# Tuning a nanobody against GSU2403

The target was a bacterial GSU2403 family nucleotidyltransferase fold protein.

Target sequence: MILLVDPWVITAGPQNGIPLEPPVDLQVANPLCFMVQKLLIKKDRKSAKHAQDLLYIYDTISLFGHLLPLFKDCWNTSVHPALGDMGDTVAREWDASFAHVTDAIRQAALIPADRKLSPEELQATCRYAFDRIVR

Starting nanobody (numbered sequentially along the chain): EVQLVESGGGLVQPGGSLRLSCVGSGRGFGRYHVGWYRQAPGQEPEFLARISPVGLETYADSVKGRFTISRDLAKSTVYLQMDYLKPEDTAVYYCNAYSNLFNDEAWGQGTQVTVSS

Predicted complex (target, then binder):
């Protein structure tokens, strides 16, 4: 359900390396909703899958870090309203997940064997994004 | 491969100010952690400041309050504003960019800063 809120539209075709004629517009989950969904499913995750989800959140923030104001607008106008009573629960989960360096964050930082990613960078980056998007 | 060009170094009197610039190559520069280091002859390199892809700023204690890092994403440029300069700030200043997302790192050529009367 949350992945369908305010979807992004991309054009799939030769310019993206996809052999489609004519190009097709596709709806994909917006990055904010992707991150929110990972926070919502935490309790249903085994430890390794949860660590992977935290890395996904970090990578999403890193890839789209220049769009934090857009995500703030999206949170306020679309995502938080769509969550209803669960909006505050998601905000608390985001805050708790990145309040400090946890064992889950340490596990997440170890997943990319060929990248230099510290648990401190992961935590600080995701915490900063929470403060800019939700608060 | 990202490429970096520093500028803005020079000679300045104690108490003065300089602004260093680091211009990055091409697309994706805003997805790099971009920071400044300095090295005086015979010394180990010293981290000064870094700005992350999300805009999070980190400073070394030695320069907190005197140096300010900032960026202009439209110009693919990161700046280091240096105020209240002291003779001990004399060094070659290097820009560094890295991305753990792209597993890529680059250094600039360095720009000399000399603080002397």
């Amino acid at each position: 359900m949350i992945l369908l809120v305010d979807p992004w539209v991309i054009t799939a075709g030769p310019q993206n390396g996809i052999p489609l004629e004519p190009p097709v517009d596709l709806q994909v989950a917006n990055p904010l909703c992707f991150m929110v969904q990972k926070l919502l499913i935490k309790k249903d995750r085994k430890s390794a899958k949860h660590a992977q989800d935290l890395l996904y959140i970090y990578d999403t923030i890193s890839l789209f870090g220049h769009l934090l104001p857009l995500f703030k607008d999206c949170w306020n106008t679309s995502v938080h309203p769509a969550l209803g009573d669960m909006g505050d629960t998601v905000a608390r989960e985001w805050d708790a997940s990145f309040a400090h360096v946890t064992d889950a964050i340490r596990q997440a930082a170890l997943i990319p064997a060929d990248r230099k990613l510290s648990p401190e960078e992961l935590q600080a980056t995701c915490r900063y994004a929470f403060d800019r998007i939700v608060r | 491969e990202v490429q970096l060009v520093e500028s803005g170094g020079g000679l300045v009197q104690p108490g003065g100010s300089l602004r260093l610039s680091c211009v990055g190559s091409g697309r994706g520069f805003g997805r790099y952690h971009v920071g400044w280091y300095r090295q005086a002859p015979g010394q180990e390199p010293e981290f000064l400041a870094r700005i992350s892809p999300v805009g999070l700023e980190t400073y070394a204690d030695s320069v907190k309050g005197r140096f300010t890092i900032s960026r202009d994403l439209a110009k693919s440029t990161v700046y280091l504003q240096m105020d209240y300069l002291k003779p001990e700030d004399t060094a070659v200043y290097y820009c560094n960019a890295y991305s753990n997302l792209f597993n890529d790192e680059a250094w600039g050529q360095g720009t000399q800063v000399t603080v002397s009367s």

Every structure and binding effect here was predicted by computation, and none was measured.

## Mutant 1: G30L, R31S, N100S

In the binder's CDR1, Gly30 had no lasting contact, while Arg31 lay against the target's Leu63 and hydrogen-bonded to its backbone. In CDR3, Asn100 bonded to the target's Tyr58, Glu121 and Arg115. For this mutant, we expected binding to be far stronger than the starting design's, and it became the working design.

Leu30 rested on the target's His66, whose backbone gained a hydrogen bond with that of the binder's Pro53. Ser31 preserved both Leu63 contacts. Ser100 traded Tyr58 and Glu121 for a closer association with the target's Arg115, Lys116 and Leu117. Better seating against both target loops may explain the gain, though no substitution can be credited alone.

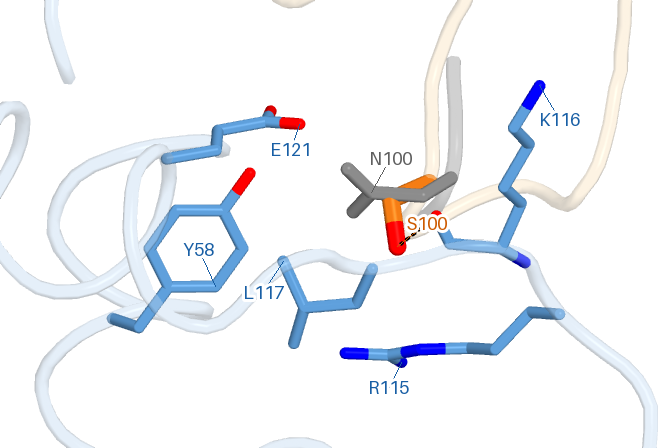
N100S beside the target's Tyr58, Arg115, Lys116, Leu117 and Glu121, with the old side chain gray, the new one orange and target residues blue. Here and below, any dashes link polar atoms that lie close in one sampled model; the text follows the consensus of the predictions, so the two can differ.

## Mutant 2: P53E, L56M

In CDR2, Pro53 touched the target's Ser62 and shared that backbone bond with His66, while Leu56 leaned on Ala124 and Tyr128. The mutant's predicted grip on the target was tighter than before, so both substitutions joined the working design.

Glu53 kept proline's contacts and added a hydrogen bond to Ser62, which a proline side chain cannot make. Met56 covered the same residues as leucine, and the binder's Leu101 now reached Ser62 too. The extra contacts around Ser62 were a plausible source of the improvement.

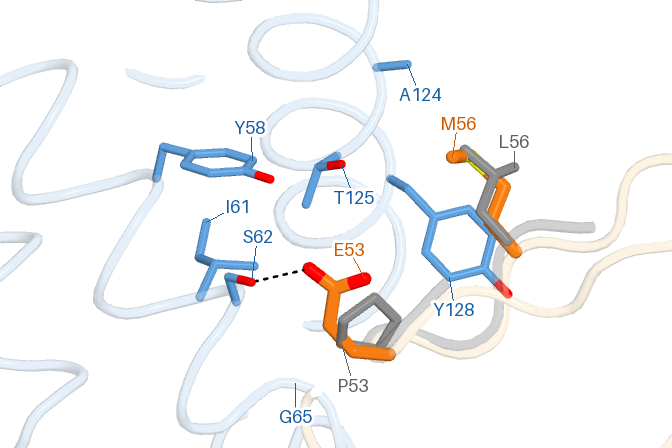
P53E and L56M with the target's Ser62, Ala124 and Tyr128.

## Mutant 3: S31N, L101F

The binder's Ser31 bonded to the backbone of the target's Leu63, and Leu101 nestled against Asp59, Ser62 and Leu63. The modelled interaction suffered badly, and the working design stayed as it was.

Asn31 added a bond to Ser62's backbone, but Phe101 lost touch with that residue. The target's His66 also parted from the binder's Leu30, Glu53 and framework residue Leu73. The larger side chains may have levered the binder away from it.

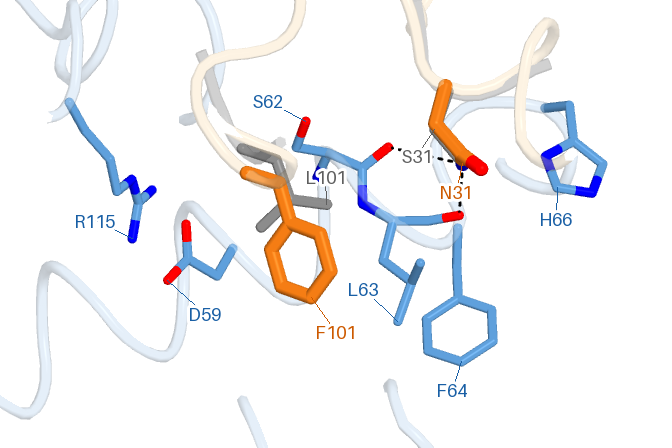
S31N and L101F near the target's Asp59, Ser62, Leu63 and His66.

## Mutant 4: L30V, S31G, S100A, L101I

The binder's Leu30 met His66, Ser31 met Leu63, Ser100 bonded through its backbone to Arg115, and Leu101 spanned Asp59, Ser62 and Leu63. After these substitutions, the binder was predicted to hold on much more loosely than the working design, and they were dropped.

Ala100 retained its backbone bond, but Val30 and Gly31 only grazed the target, and Ile101 kept just Asp59. The binder's Glu53 reached Tyr58, losing its His66 bond and nearing the like-charged Glu121. Shorter or differently branched side chains probably left the surface around Leu63 poorly covered.

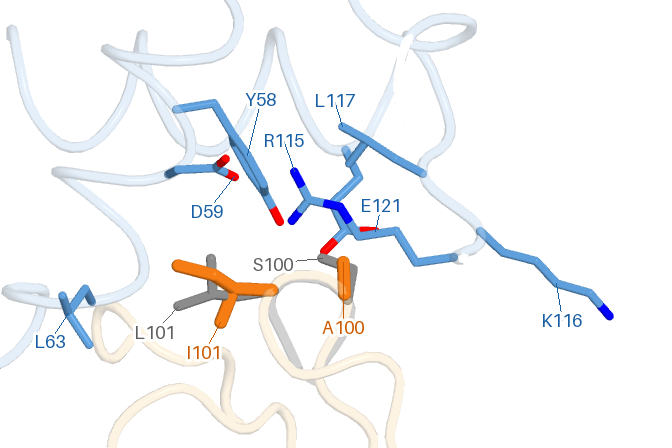
S100A and L101I with the target's Asp59, Leu63 and Arg115.

## Mutant 5: L30W, E53D, S100E, L101A

The binder's Leu30 and Glu53 both engaged the target's His66, Glu53 and Leu101 shared Ser62, and Ser100 held Arg115. We expected far weaker binding than the working design's, and kept none of these substitutions.

No reliable placement on the target emerged, leaving no contacts to interpret. Enlarging one leucine, truncating another and shortening Glu53 could each have disturbed the fit.

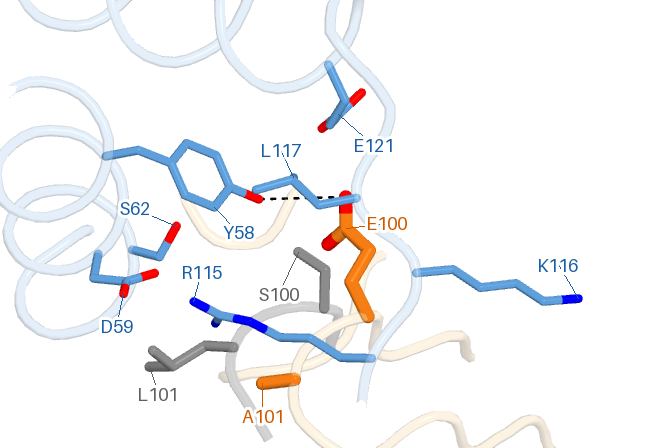
S100E and L101A near the target's Asp59, Ser62 and Arg115.

## Mutant 6: L30T, V54F, S100R, L101R

The binder's Val54 sat among the target's Gly65, Leu68, Thr125 and Tyr128, while Leu30, Ser100 and Leu101 touched His66, Arg115 and the helix around Ser62, respectively. The computed grip was far looser than before, so the working design stood.

The complex could not be modelled with confidence. Phenylalanine may have overfilled valine's niche, and two arginines may have been unwelcome near the target's positive Arg115 and Lys116.

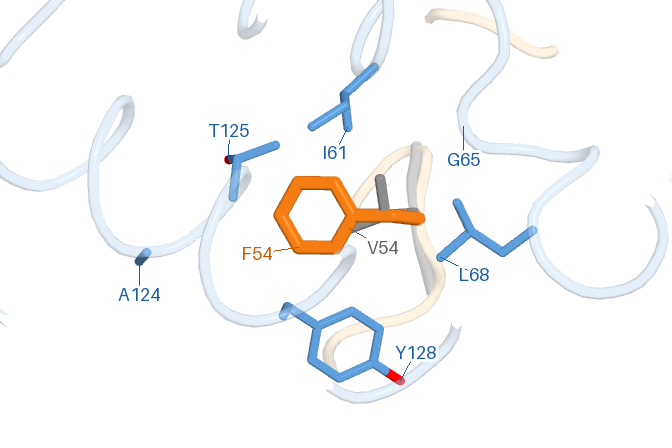
V54F laid onto the earlier design's pose, among the target's Gly65, Leu68, Thr125 and Tyr128.

## Mutant 7: Y98W, F102A

These CDR3 residues were peripheral, with Tyr98 just brushing the target's Glu121 and Phe102 skimming Leu63. The predicted interaction suffered greatly, and neither substitution was retained.

Trp98 made fuller contact with Glu121, Ala102 touched nothing consistently, and the binder's Leu101 lost Ser62. Such modest shifts hardly explained the drop, although Phe102 might have supported the shape of CDR3.

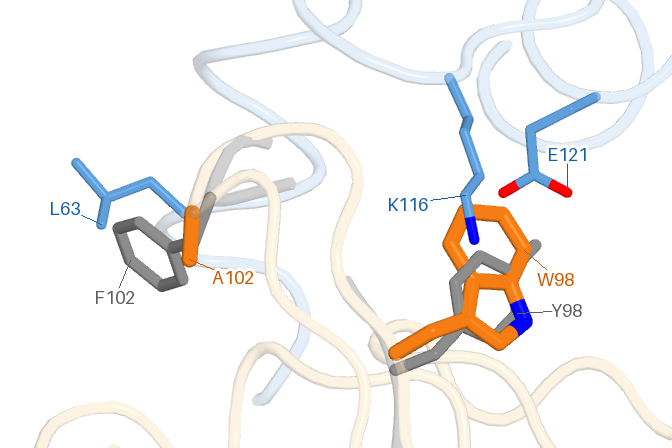
Y98W and F102A beside the target's Leu63 and Glu121.

## Mutant 8: L30G, H33S, E53A

The binder's Leu30 rested on His66, His33 hydrogen-bonded to Glu121, and Glu53 bonded to Ser62 and His66. With all three trimmed, the modelled binder held on much more loosely than the working design, which remained in place.

Gly30 and Ser33 had no lasting partners, and Ala53 made only glancing contacts. The binder's Ser31 and Leu101 also lost some packing. Removing so many contacts together probably caused the decline, but their separate costs were unclear.

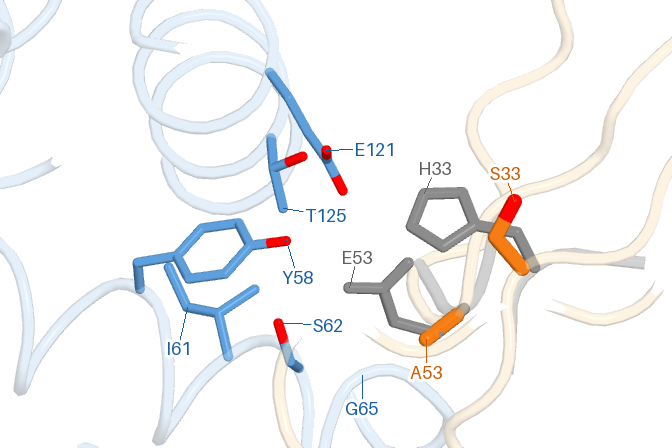
E53A and H33S with the target's Ser62, Gly65 and Glu121.

## Mutant 9: L30I, S31I, E53K, L101Y

The binder's Leu30, Ser31, Glu53 and Leu101 together covered the target's Asp59, Ser62, Leu63 and His66. Here we expected binding to be much weaker than the working design's, and the mutant was set aside.

Its position on the target was uncertain. Isoleucine lacks serine's hydroxyl, lysine reverses glutamate's charge and tyrosine needs more room than leucine, so several explanations were possible.

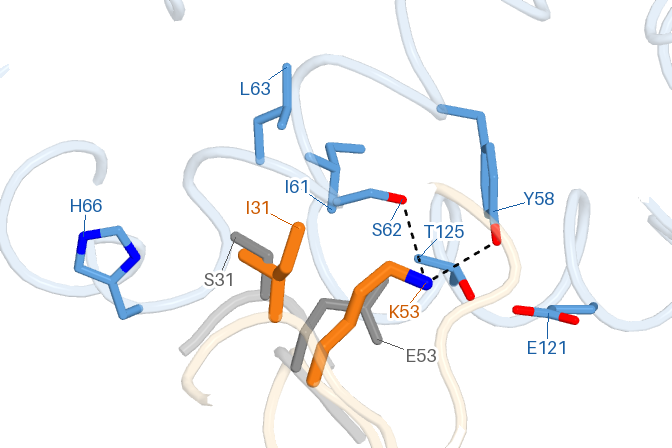
E53K and S31I near the target's Ser62, Leu63 and His66.

## Mutant 10: G55H, S100K

Both original binder residues made backbone hydrogen bonds, Gly55 to the target's Tyr128 and Ser100 to Arg115. The predicted grip was much looser than before, and both substitutions were discarded.

No trustworthy bound arrangement was found. Glycine may have allowed a turn that histidine could not, or lysine may have been too long and positive beside the target's Lys116.

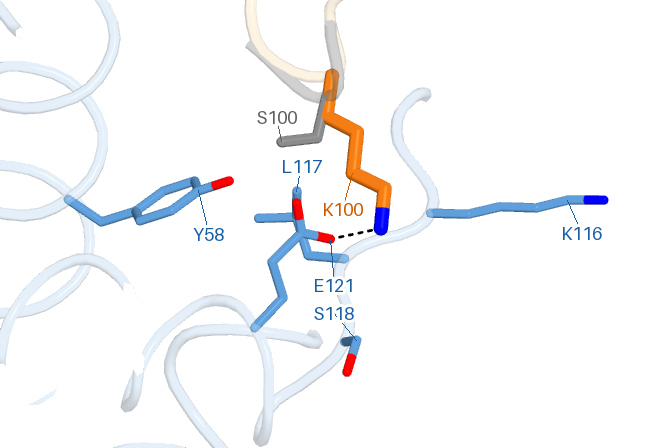
S100K beside the target's Tyr58, Lys116, Leu117 and Glu121.

## Mutant 11: Y98N, S100P

The binder's Tyr98 lightly touched Glu121, and Ser100 made its backbone bond to Arg115. The computed interaction suffered, so the working design was unchanged.

Asn98 found no regular partner, Pro100 only brushed its surroundings, and the binder's Ser31 no longer lay against Leu63. Proline lacks a backbone NH and restricts loop shape, either of which might explain the missing Arg115 bond.

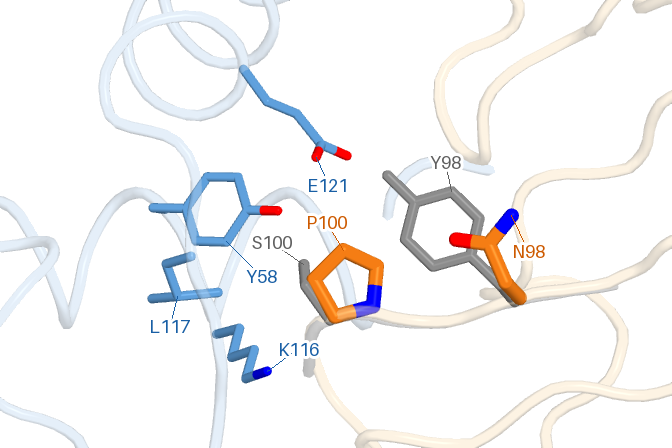
S100P and Y98N with the target's Tyr58, Lys116, Leu117 and Glu121.

## Mutant 12: Y98F, S100F, L101R

In CDR3, Tyr98 grazed the target's Glu121, Ser100 bonded to Arg115, and Leu101 lay across Asp59, Ser62 and Leu63. After these substitutions, the predicted hold was far looser than the working design's, and none was kept.

Phe98 lost contact, while Phe100 pressed against Lys116, Leu117 and Glu121 without the Arg115 bond. Arg101 formed a salt bridge with Asp59 but approached the positive Arg115, and the binder's Glu53 lost its His66 bond. The new contacts apparently could not offset the repulsion and lost anchors.

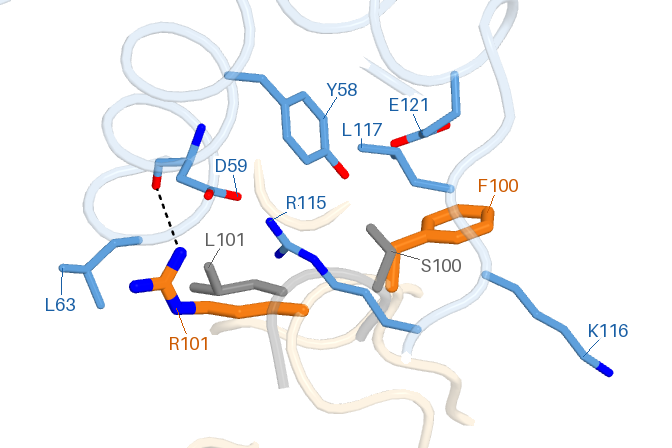
S100F and L101R among the target's Asp59, Arg115, Lys116, Leu117 and Glu121.

## Mutant 13: G55M, M56V, L101R, N103E

The binder's Gly55 and Met56 both met Tyr128, Leu101 covered the helix around Ser62, and Asn103 bonded to Asp114's backbone while touching Arg115. We expected binding to be far weaker than the working design's, so these substitutions went no further.

The mutant had no dependable docking position. With CDR2 and CDR3 altered together, the cause was unresolved, though Glu103 could have been repelled by the target's Asp114.

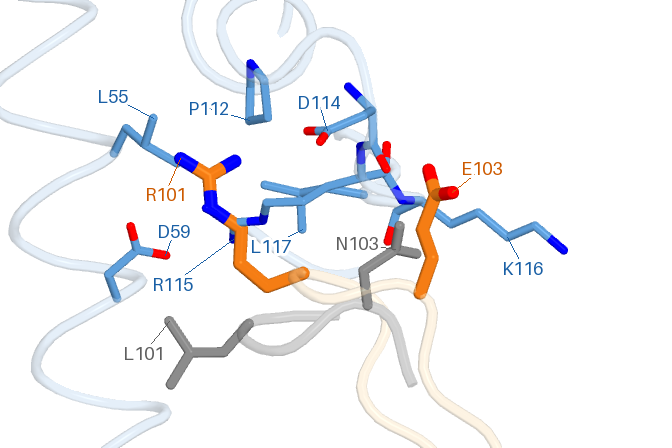
L101R and N103E laid onto the earlier design's pose, near the target's Asp59, Asp114 and Arg115.

## Mutant 14: H33S, S52A, Y98R, D104S

The binder's His33 hydrogen-bonded to the target's Glu121 and Tyr98 grazed it, while Ser52 and Asp104 had no lasting contacts. The predicted grip was tighter than before, and all four substitutions entered the working design.

None of the new residues touched the target consistently. The binder's Glu53 drew near the like-charged Glu121, and Val54 lost Gly65, so the contacts did not explain the gain. Added positive charge or a change in loop shape might have helped. His33's bond was evidently dispensable in this combination.

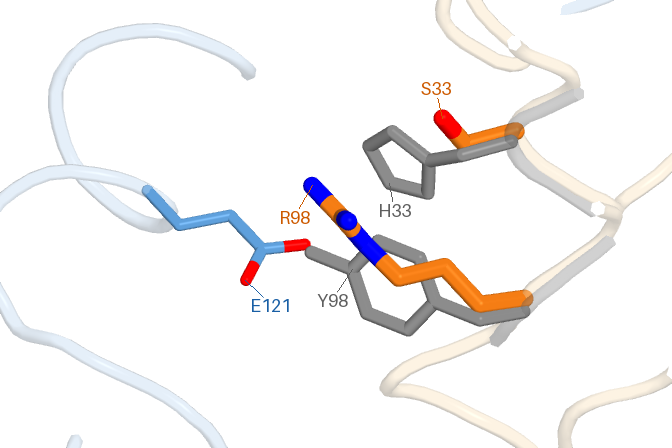
Y98R and H33S near the target's Glu121.

## Mutant 15: E53H, V54Y, G55F, F102M

The binder's Glu53 bonded to Ser62 and His66, and Val54 fitted against Leu68, Thr125 and Tyr128. Gly55 and Phe102 only skimmed Tyr128 and Leu63, respectively. The modelled interaction suffered severely, and the working design was retained.

The binder could not be placed reliably. Three consecutive rings may have been too bulky for the tip of CDR2.

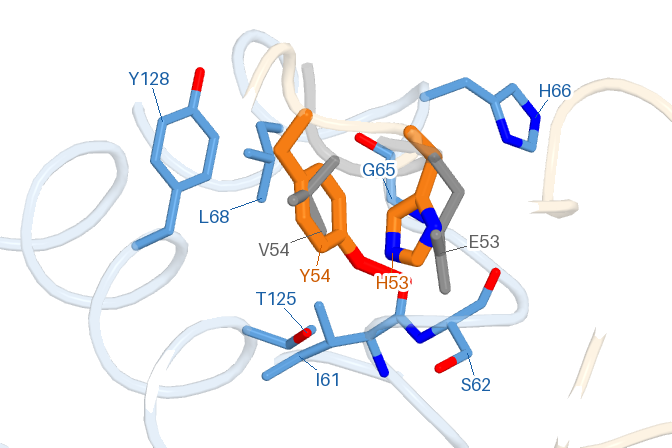
V54Y and E53H with the target's Ser62, His66, Leu68, Thr125 and Tyr128.

## Mutant 16: G28F, L30F, E53S, R98D

The binder's Gly28 and Arg98 had no steady partners, Leu30 rested on His66, and Glu53 bonded to Ser62 and His66. After these substitutions, the binder was predicted to hold on more loosely than the working design, and they were not adopted.

Phe28 reached Leu63, Phe30 kept His66, and Ser53 bonded to the backbones of Ser62, Gly65 and His66. The binder's Ser100 gained a bond to Arg115, though Leu101 lost Ser62. These contacts offered no clear explanation, but the charge reversal at position 98, near the target's Glu121, might have contributed.

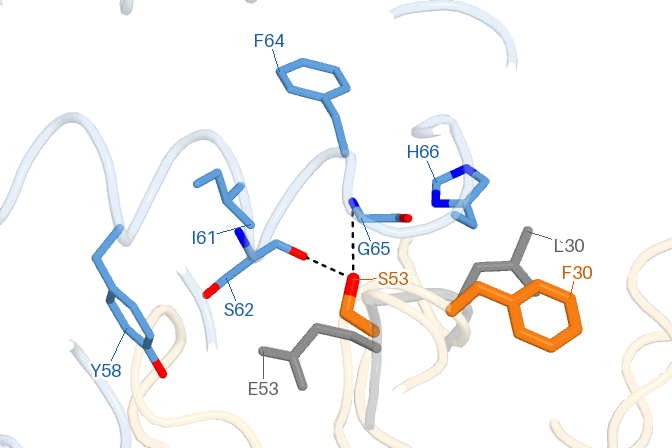
E53S and L30F beside the target's Ser62, Gly65 and His66.

## What the predictions favored

The best design was mutant 14, carrying G30L, R31S, H33S, S52A, P53E, L56M, Y98R, N100S and D104S. Its interface was modelled confidently, and its predicted binding was far stronger than the starting design's.

Final sequence: EVQLVESGGGLVQPGGSLRLSCVGSGRGFLSYSVGWYRQAPGQEPEFLARIAEVGMETYADSVKGRFTISRDLAKSTVYLQMDYLKPEDTAVYYCNARSSLFNSEAWGQGTQVTVSS

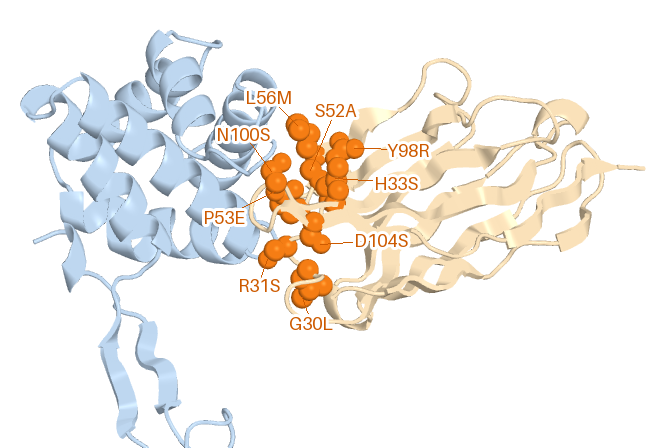
The final complex, with the target pale blue, the binder pale orange and side chains that differ from the start as orange spheres.

Around the target's Asp59, Ser62, Leu63 and His66, the predictions favored leucines at binder positions 30 and 101, supported by framework Leu73. They also favored hydrogen bonding from a small Ser31 to Leu63's backbone and from Glu53 to Ser62, with position 53's backbone paired to His66.

Against the target's Leu68, Thr125 and Tyr128, the preferred CDR2 had a compact, hydrophobic Val54, then Gly55 and a flexible Met56. Along the target's loop from Asp114 to Lys116, small, uncharged polar residues fared best, with Ser100 and Asn103 both making hydrogen bonds that involved backbone atoms.

The predictions argued against bulk at binder positions 54 and 55, large or charged residues or proline at 100, and replacing Leu101, even to gain a salt bridge. They also disfavored combinations that loosened the contacts with the target's His66. Because every mutant combined substitutions, these preferences were inferences from groups of changes.